# Redesigning a nanobody against a STAS domain-containing protein

The target was a STAS domain-containing protein from Micromonosporaceae.

Target sequence: MRTRDDGTIVLQPHGEVGLDAAVELRQTLVHLVRRVRPCRLVVDLAEVTSLDDINAGTLVAIVPVADEHGVAVFLDNSPAGVADLLCACGVPQQRLRPLPA

Starting nanobody, numbered sequentially: EVQLVESGGGLVQAGDSLRLSCTASGRNFITASFAWFRQAPGKEREFVSVIRMILGRTDYADSVRGRFSISADSAKNTVYLQMNSLKPEDTAVYYCAVRSTWTPRLSPSESRYDHWGQGTQVTVSS

Predicted complex (target, then binder):
Amino acid sequence: MRTRDDGTIVLQPHGEVGLDAAVELRQTLVHLVRRVRPCRLVVDLAEVTSLDDINAGTLVAIVPVADEHGVAVFLDNSPAGVADLLCACGVPQQRLRPLPA
Amino acid sequence: EVQLVESGGGLVQAGDSLRLSCTASGRNFITASFAWFRQAPGKEREFVSVIRMILGRTDYADSVRGRFSISADSAKNTVYLQMNSLKPEDTAVYYCAVRSTWTPRLSPSESRYDHWGQGTQVTVSS
Repeated sequence: MRTRDDGTIVLQPHGEVGLDAAVELRQTLVHLVRRVRPCRLVVDLAEVTSLDDINAGTLVAIVPVADEHGVAVFLDNSPAGVADLLCACGVPQQRLRPLPA
Repeated sequence: EVQLVESGGGLVQAGDSLRLSCTASGRNFITASFAWFRQAPGKEREFVSVIRMILGRTDYADSVRGRFSISADSAKNTVYLQMNSLKPEDTAVYYCAVRSTWTPRLSPSESRYDHWGQGTQVTVSS
């Protein structure tokens, strides 16, 4: 629910992001990228406890779609297991920003 | 600073309609969910309805489903609760609340909501 001073929108999923979330997550991200079109969209993963493969794929796939619409997408604060999955799914490392050590 | 201001409460008779408003300020709320809760004298606060600003997903407590309707005007950062066919048991202070986090299902739990308005009184006489 945060907008940063630089036009950044933050989406902060919470808890288990499993198969029951797949449609709603995809529709939410597509709407943000195609209709809202902030300069920057941060998906803050700090409170995600699990992420299934379908939803991980959605997060990866939205990056190039967002670029086409002038939206820079970052996947922030991934817990270690989630970060490993996103890397395995092909997310560019520049878009995956970890918590400071 | 996030602020939520409710308005539209009042005294009405059973069967009447009333529309509550909640205007939010302090940041962009496109990724947020807004809920109405109510608290009657001597009772615990209870969930009434919720709307997710993006895509307009809604849910309702069983006690109001079919009579109440939640909606939003995202350009005005305002959420509405249209209350039809009011009953004396709808008498309560109605609170607006906002949740910053996203889940695939909307939550009726008050503990999930980050900020609360001051409340507006709705009184339904028989």

All structures and effects here are predictions, and none comes from a binding measurement.

## p.Arg99Leu and p.Ser100Lys

Together, the CDR3 swaps p.Arg99Leu and p.Ser100Lys gave a large predicted loss against the starting design, the first reference. Binder Arg99 had grazed target His14, and Ser100 had packed against target Met1. Neither replacement held a steady contact, and binder Thr31 also lost touch with target Leu32.

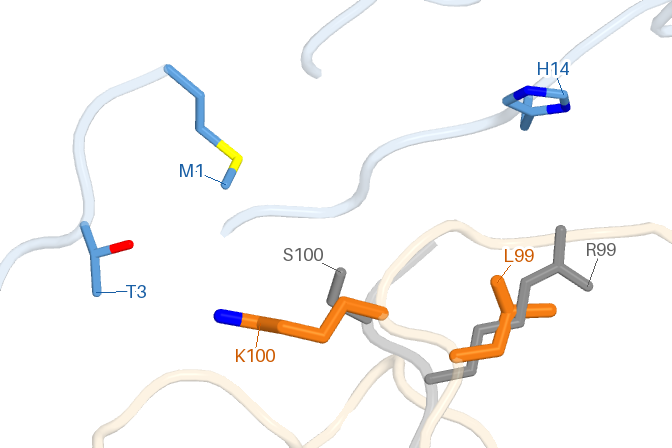
p.Arg99Leu and p.Ser100Lys with target Met1, Thr3 and His14, showing old side chains in gray, new ones in orange and target residues in blue. Each close-up shows one of several predicted models, with close polar atoms joined by dashes; only those that persist from model to model count as bonds in the text.

## p.Asn28Thr

With p.Asn28Thr in CDR1, the modelled interaction got much weaker. Asn28 had rested against target Thr3 and made a backbone hydrogen bond to it. The variant could not be placed confidently, perhaps because threonine, which branches close to the backbone, favors a different loop shape.

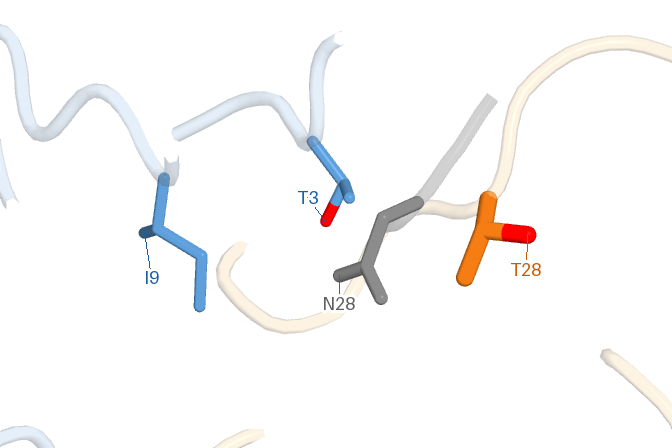
p.Asn28Thr with target Thr3 and Ile9.

## p.Arg27Leu and p.Ser100Ile

Combining p.Arg27Leu in CDR1 with p.Ser100Ile in CDR3 made a poorer predicted binder. Both original residues had leaned on target Met1, and neither hydrophobic replacement found a stable partner. A new hydrogen bond from binder Trp102 to target Thr28 apparently did not compensate.

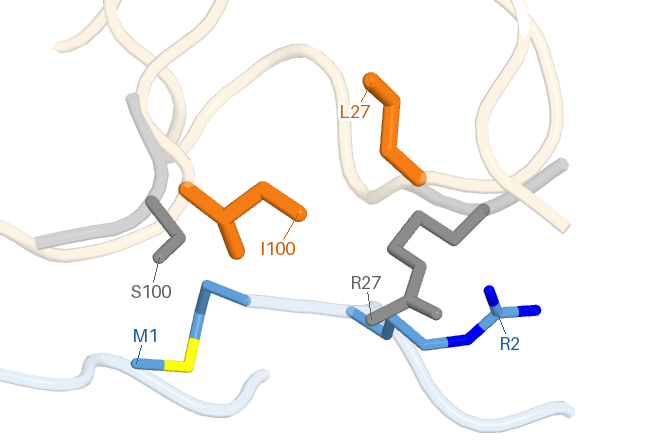
p.Arg27Leu and p.Ser100Ile with target Met1 and Arg2, the old binder overlaid on the new pose.

## p.Leu55Ile

The CDR2 swap p.Leu55Ile was predicted to be very harmful. Leu55 had lain against Gln27 and His31 on a target helix, whereas isoleucine met Glu24 instead. Binder Arg52 and Trp102 gained packing on target Glu24 and Ala21, respectively. Leucine and isoleucine are the same size, so shape probably mattered here.

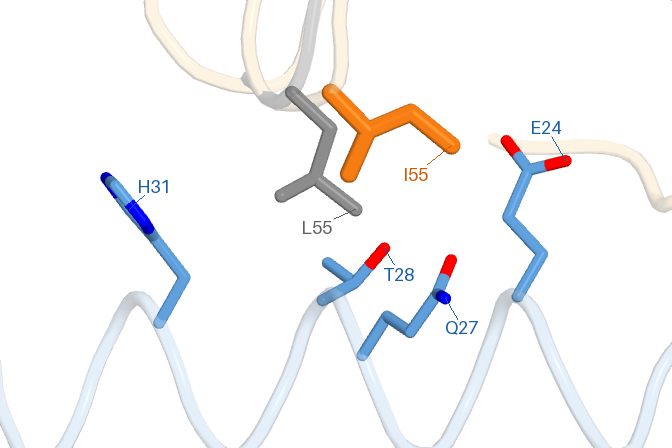
p.Leu55Ile with target Glu24, Gln27, Thr28 and His31.

## p.Ser100Thr

A large predicted loss followed p.Ser100Thr in CDR3. Serine's packing against target Met1 dwindled to a faint touch. Every replacement tried here was bulkier than serine, hinting at limited room, though only this variant isolated the position.

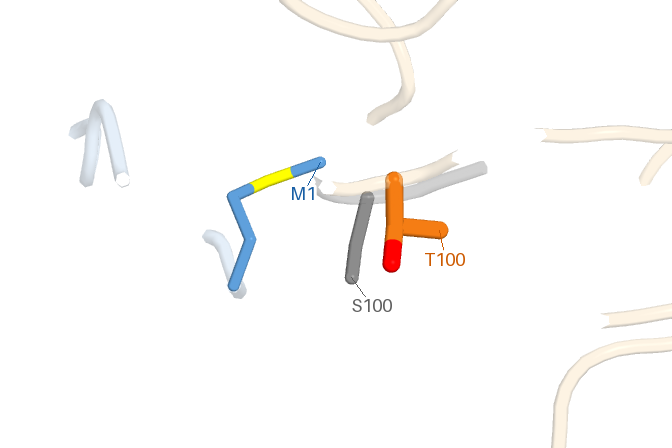
p.Ser100Thr with target Met1.

## p.Arg52Lys and p.Ile54Phe

The CDR2 pair p.Arg52Lys and p.Ile54Phe produced a far poorer predicted binder. Arg52 had formed a salt bridge with target Glu24, while Ile54 had nestled against target Thr28, His31 and Leu32. No reliable pose emerged. Lysine kept the charge and phenylalanine added bulk, but this variant could not separate their effects.

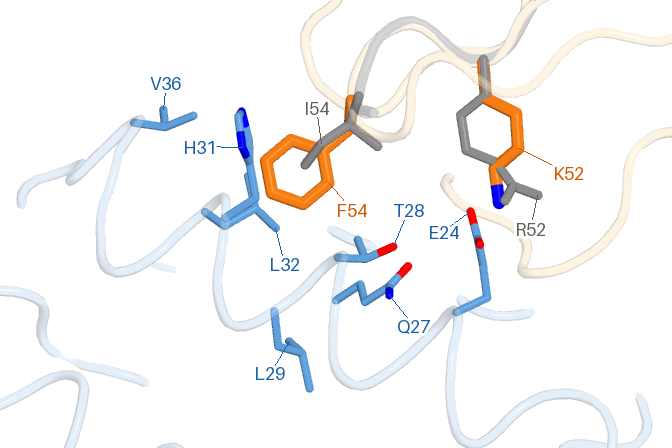
p.Arg52Lys and p.Ile54Phe overlaid on the earlier pose, with target Glu24, Gln27, Thr28, Leu29, His31, Leu32 and Val36.

## p.Phe29Ser and p.Thr101Asp

Swapping in p.Phe29Ser in CDR1 and p.Thr101Asp in CDR3 weakened the modelled interaction sharply. Phe29 had contacted target Met1, and Thr101 had sat against target Gln12 and His14. The variant's placement was uncertain; losing an aromatic ring or adding a negative charge could each have contributed.

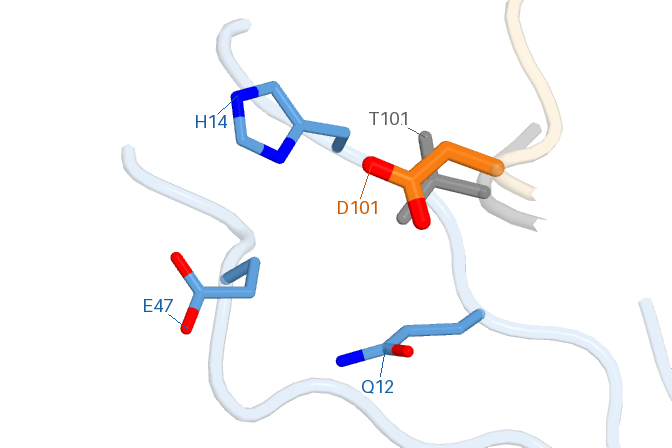
p.Thr101Asp with target Gln12, His14 and Glu47.

## p.Pro108Arg

In CDR3, p.Pro108Arg was predicted to be helpful, and the variant became the reference. Neither proline nor arginine touched the target steadily, so the contacts did not explain the gain. Removing proline's backbone constraint may have altered the loop.

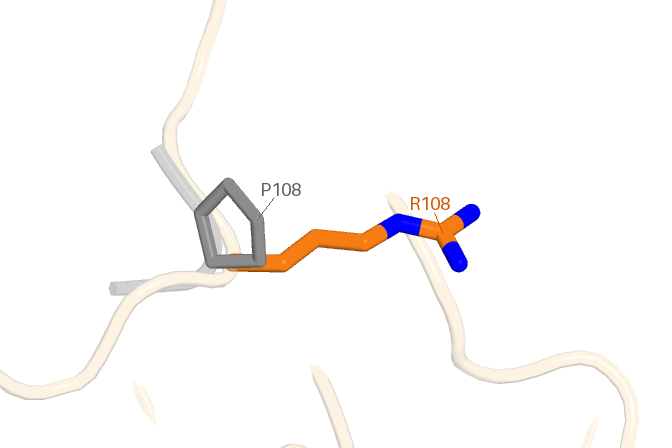
p.Pro108Arg, with no target residue close enough to draw.

## p.Arg52Phe and p.Trp102Ser

Pairing p.Arg52Phe in CDR2 with p.Trp102Ser in CDR3 brought a large predicted loss. Trp102 had packed against target Leu11, Pro13, Glu24 and Leu25, with backbone hydrogen bonds to Gln12 and His14. The swaps removed both its broad ring and the charge that paired Arg52 with target Glu24. Either might explain why no convincing pose remained.

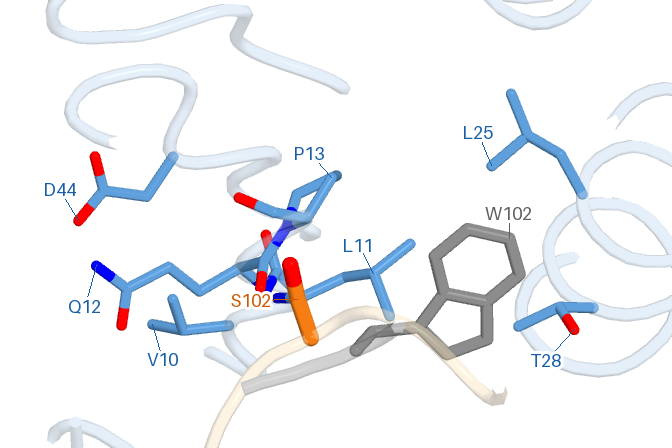
p.Trp102Ser overlaid on the earlier pose, with target Val10, Leu11, Gln12, Pro13, Leu25, Thr28 and Asp44.

## p.Ile54Val

The CDR2 swap p.Ile54Val gave a better predicted binder and was carried forward. Valine kept isoleucine's contacts with target Thr28, His31 and Leu32, while binder Ile30 gained packing against Leu32. Trimming one carbon may have let the loops settle more snugly on the helix.

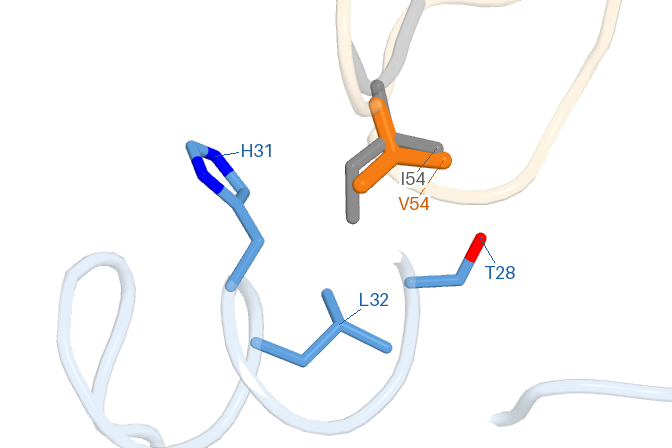
p.Ile54Val with target Thr28, His31 and Leu32.

## p.Ala32Arg and p.Met53Val

With p.Ala32Arg in CDR1 and p.Met53Val in CDR2, the modelled interaction got stronger, and both joined the reference. Neither position held a steady target contact before or after. However, binder Asn28 now packed against target Val10 and hydrogen-bonded to its backbone. That suggested an indirect effect on CDR1, which could not be assigned to either swap.

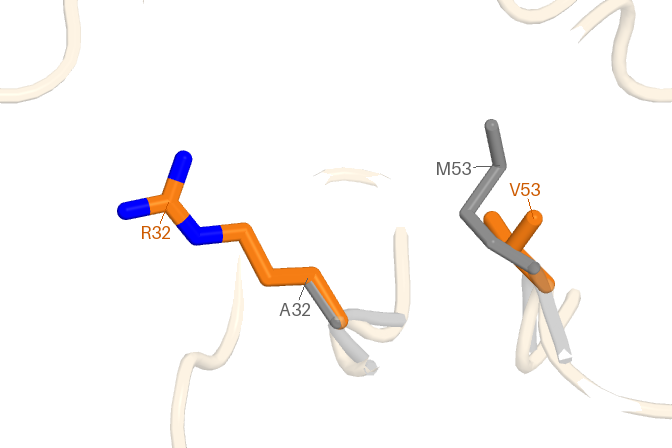
p.Ala32Arg and p.Met53Val, with no target residue near enough to show.

## p.Arg27Lys

The CDR1 swap p.Arg27Lys was predicted to be harmless, and the reference stayed as it was. By now Arg27 only brushed target Arg4, Asp5 and Thr8. Lysine formed a salt bridge with target Asp6 to no clear benefit, possibly because water competes for charges at the edge of an interface.

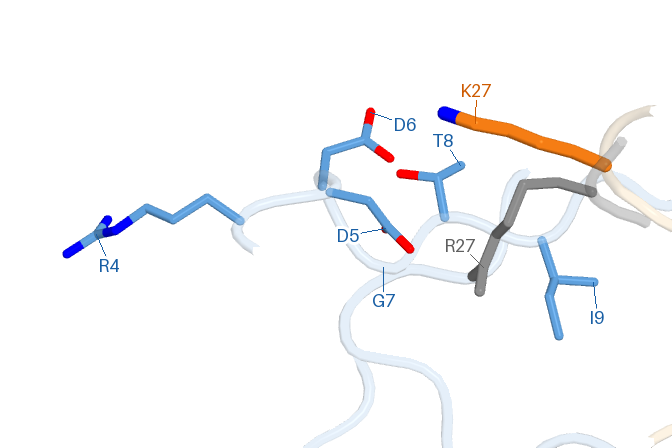
p.Arg27Lys with target Arg4, Asp5, Asp6, Gly7, Thr8 and Ile9.

## p.Arg27Gln and p.Thr31Leu

Two CDR1 swaps, p.Arg27Gln and p.Thr31Leu, added up to a predicted loss. Gln27 only skimmed target Asp5 and Thr8. Leu31 kept threonine's packing against target Val10, Leu11 and Leu32 and added Ile9, but had no hydroxyl for the hydrogen bond to Val10's backbone. Binder Ile30 also lost target Leu32. The missing bond was a plausible cause, though not isolated.

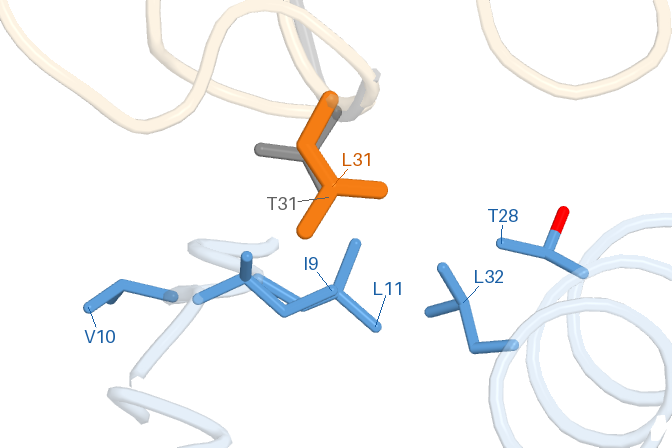
p.Thr31Leu with target Ile9, Val10, Leu11, Thr28 and Leu32.

## p.Thr31Ile

On its own, p.Thr31Ile in CDR1 made a much poorer predicted binder. It could not be positioned with confidence. Isoleucine branches like threonine but, like leucine, is larger and lacks the hydroxyl. Both variants suggested that the target's Val10 strand prefers a small hydrogen-bonding partner.

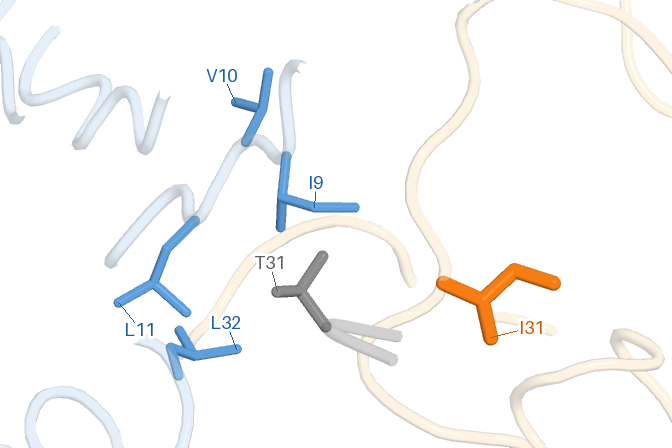
p.Thr31Ile overlaid on the earlier pose, with target Ile9, Val10, Leu11 and Leu32.

## p.Thr101Ser

The modelled interaction was essentially unchanged by p.Thr101Ser in CDR3, and the swap was not kept. Serine retained threonine's contact with target His14 but gave up Gln12, so threonine's extra methyl group seemed to contribute little.

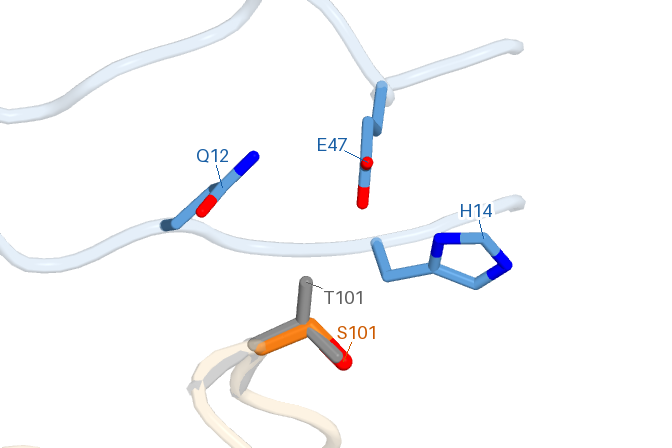
p.Thr101Ser with target Gln12, His14 and Glu47.

## p.Val54Trp and p.Arg99Glu

Together, p.Val54Trp in CDR2 and p.Arg99Glu in CDR3 were predicted to be very harmful. Val54 had fitted against target Thr28, His31 and Leu32, while Arg99 had only grazed target His14. The variant had no dependable pose. Tryptophan may have crowded the helix, but the charge reversal could also have been responsible.

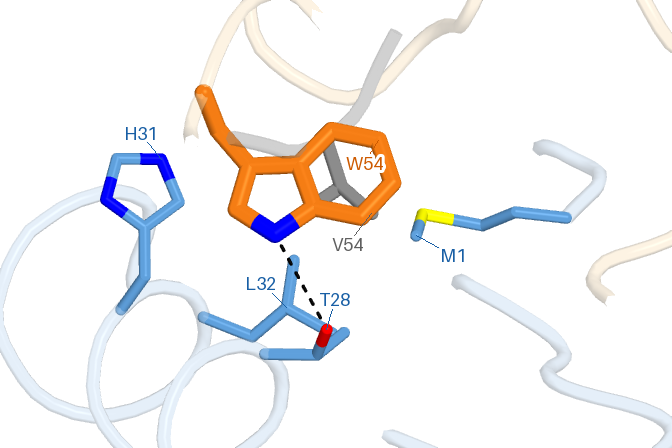
p.Val54Trp with target Met1, Thr28, His31 and Leu32.

## p.Gly26Glu and p.Arg52Lys

Combining p.Gly26Glu in CDR1 with p.Arg52Lys in CDR2 gave neither a predicted gain nor a loss, and neither was adopted. Position 26 made no steady contact either way, and Lys52 preserved the packing and salt bridge with target Glu24. This made p.Ile54Phe the likelier cause of the earlier loss alongside p.Arg52Lys, although the reference had since changed.

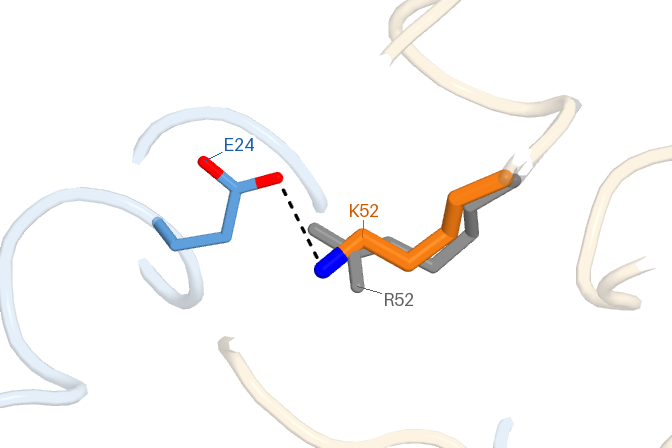
p.Arg52Lys with target Glu24.

## p.Trp102Leu

The predicted loss from p.Trp102Leu in CDR3 was large. Tryptophan had spanned target Leu11, Pro13, Ala21, Glu24 and Leu25, its backbone bonded to Gln12 and His14. Leucine left the pose unresolved. Hydrophobicity alone seemed insufficient, and the broad, flat ring was probably needed to bridge strand and helix.

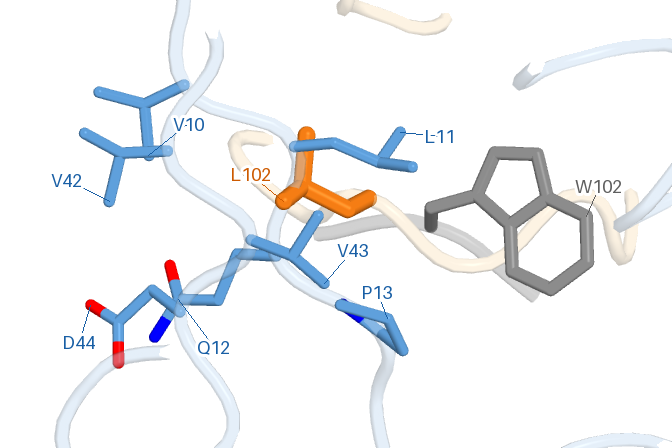
p.Trp102Leu overlaid on the earlier pose, with target Val10, Leu11, Gln12, Pro13, Val42, Val43 and Asp44.

## The resulting design

The best design carried p.Ala32Arg, p.Met53Val, p.Ile54Val and p.Pro108Arg. It was a far better predicted binder than the start, with a confidently modelled interface.

Final nanobody: EVQLVESGGGLVQAGDSLRLSCTASGRNFITRSFAWFRQAPGKEREFVSVIRVVLGRTDYADSVRGRFSISADSAKNTVYLQMNSLKPEDTAVYYCAVRSTWTPRLSRSESRYDHWGQGTQVTVSS

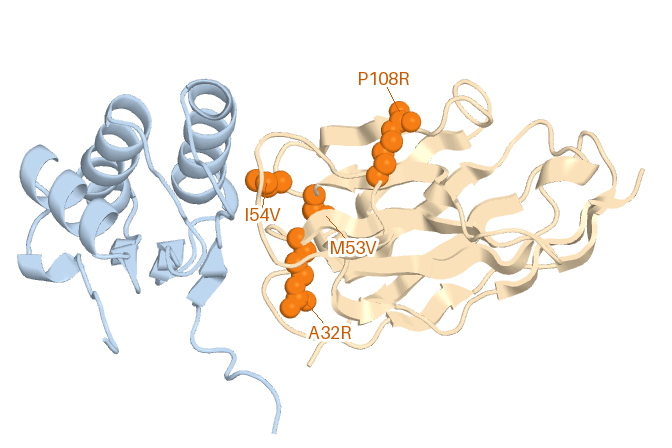
The final complex, with the target in pale blue, the binder in pale orange and side chains that differ from the start as orange spheres.

## What this target wants from a binder

The predictions favored a binder that grips both the target's Ile9–Leu11 strand and the helix running from Ala21 to Leu32. Between them, binder position 102 called for tryptophan, flanked by a small polar threonine or serine at 101 near target His14 and by Pro104 against target Ala21. Along the strand, binder Asn28 and Thr31 hydrogen-bonded to the backbone of target Val10, while Ile30 supplied hydrophobic contact with target Ile9, Leu32 and Val36.

On the helix, the models preferred a compact valine at binder position 54 and leucine at 55. Target Glu24 was met by positive charge from binder position 52, where arginine or lysine served, and from Arg57, which was never varied.

The predictions argued against threonine at binder position 28 or 100, larger hydrophobic residues at 31, isoleucine at 55 and smaller residues at 102. Aromatics at 54 also looked unfavorable, though they were only tested in pairs. An added peripheral salt bridge brought no predicted gain, whereas three of the four retained swaps made no steady target contact, so positions that may shape the loops deserve attention too.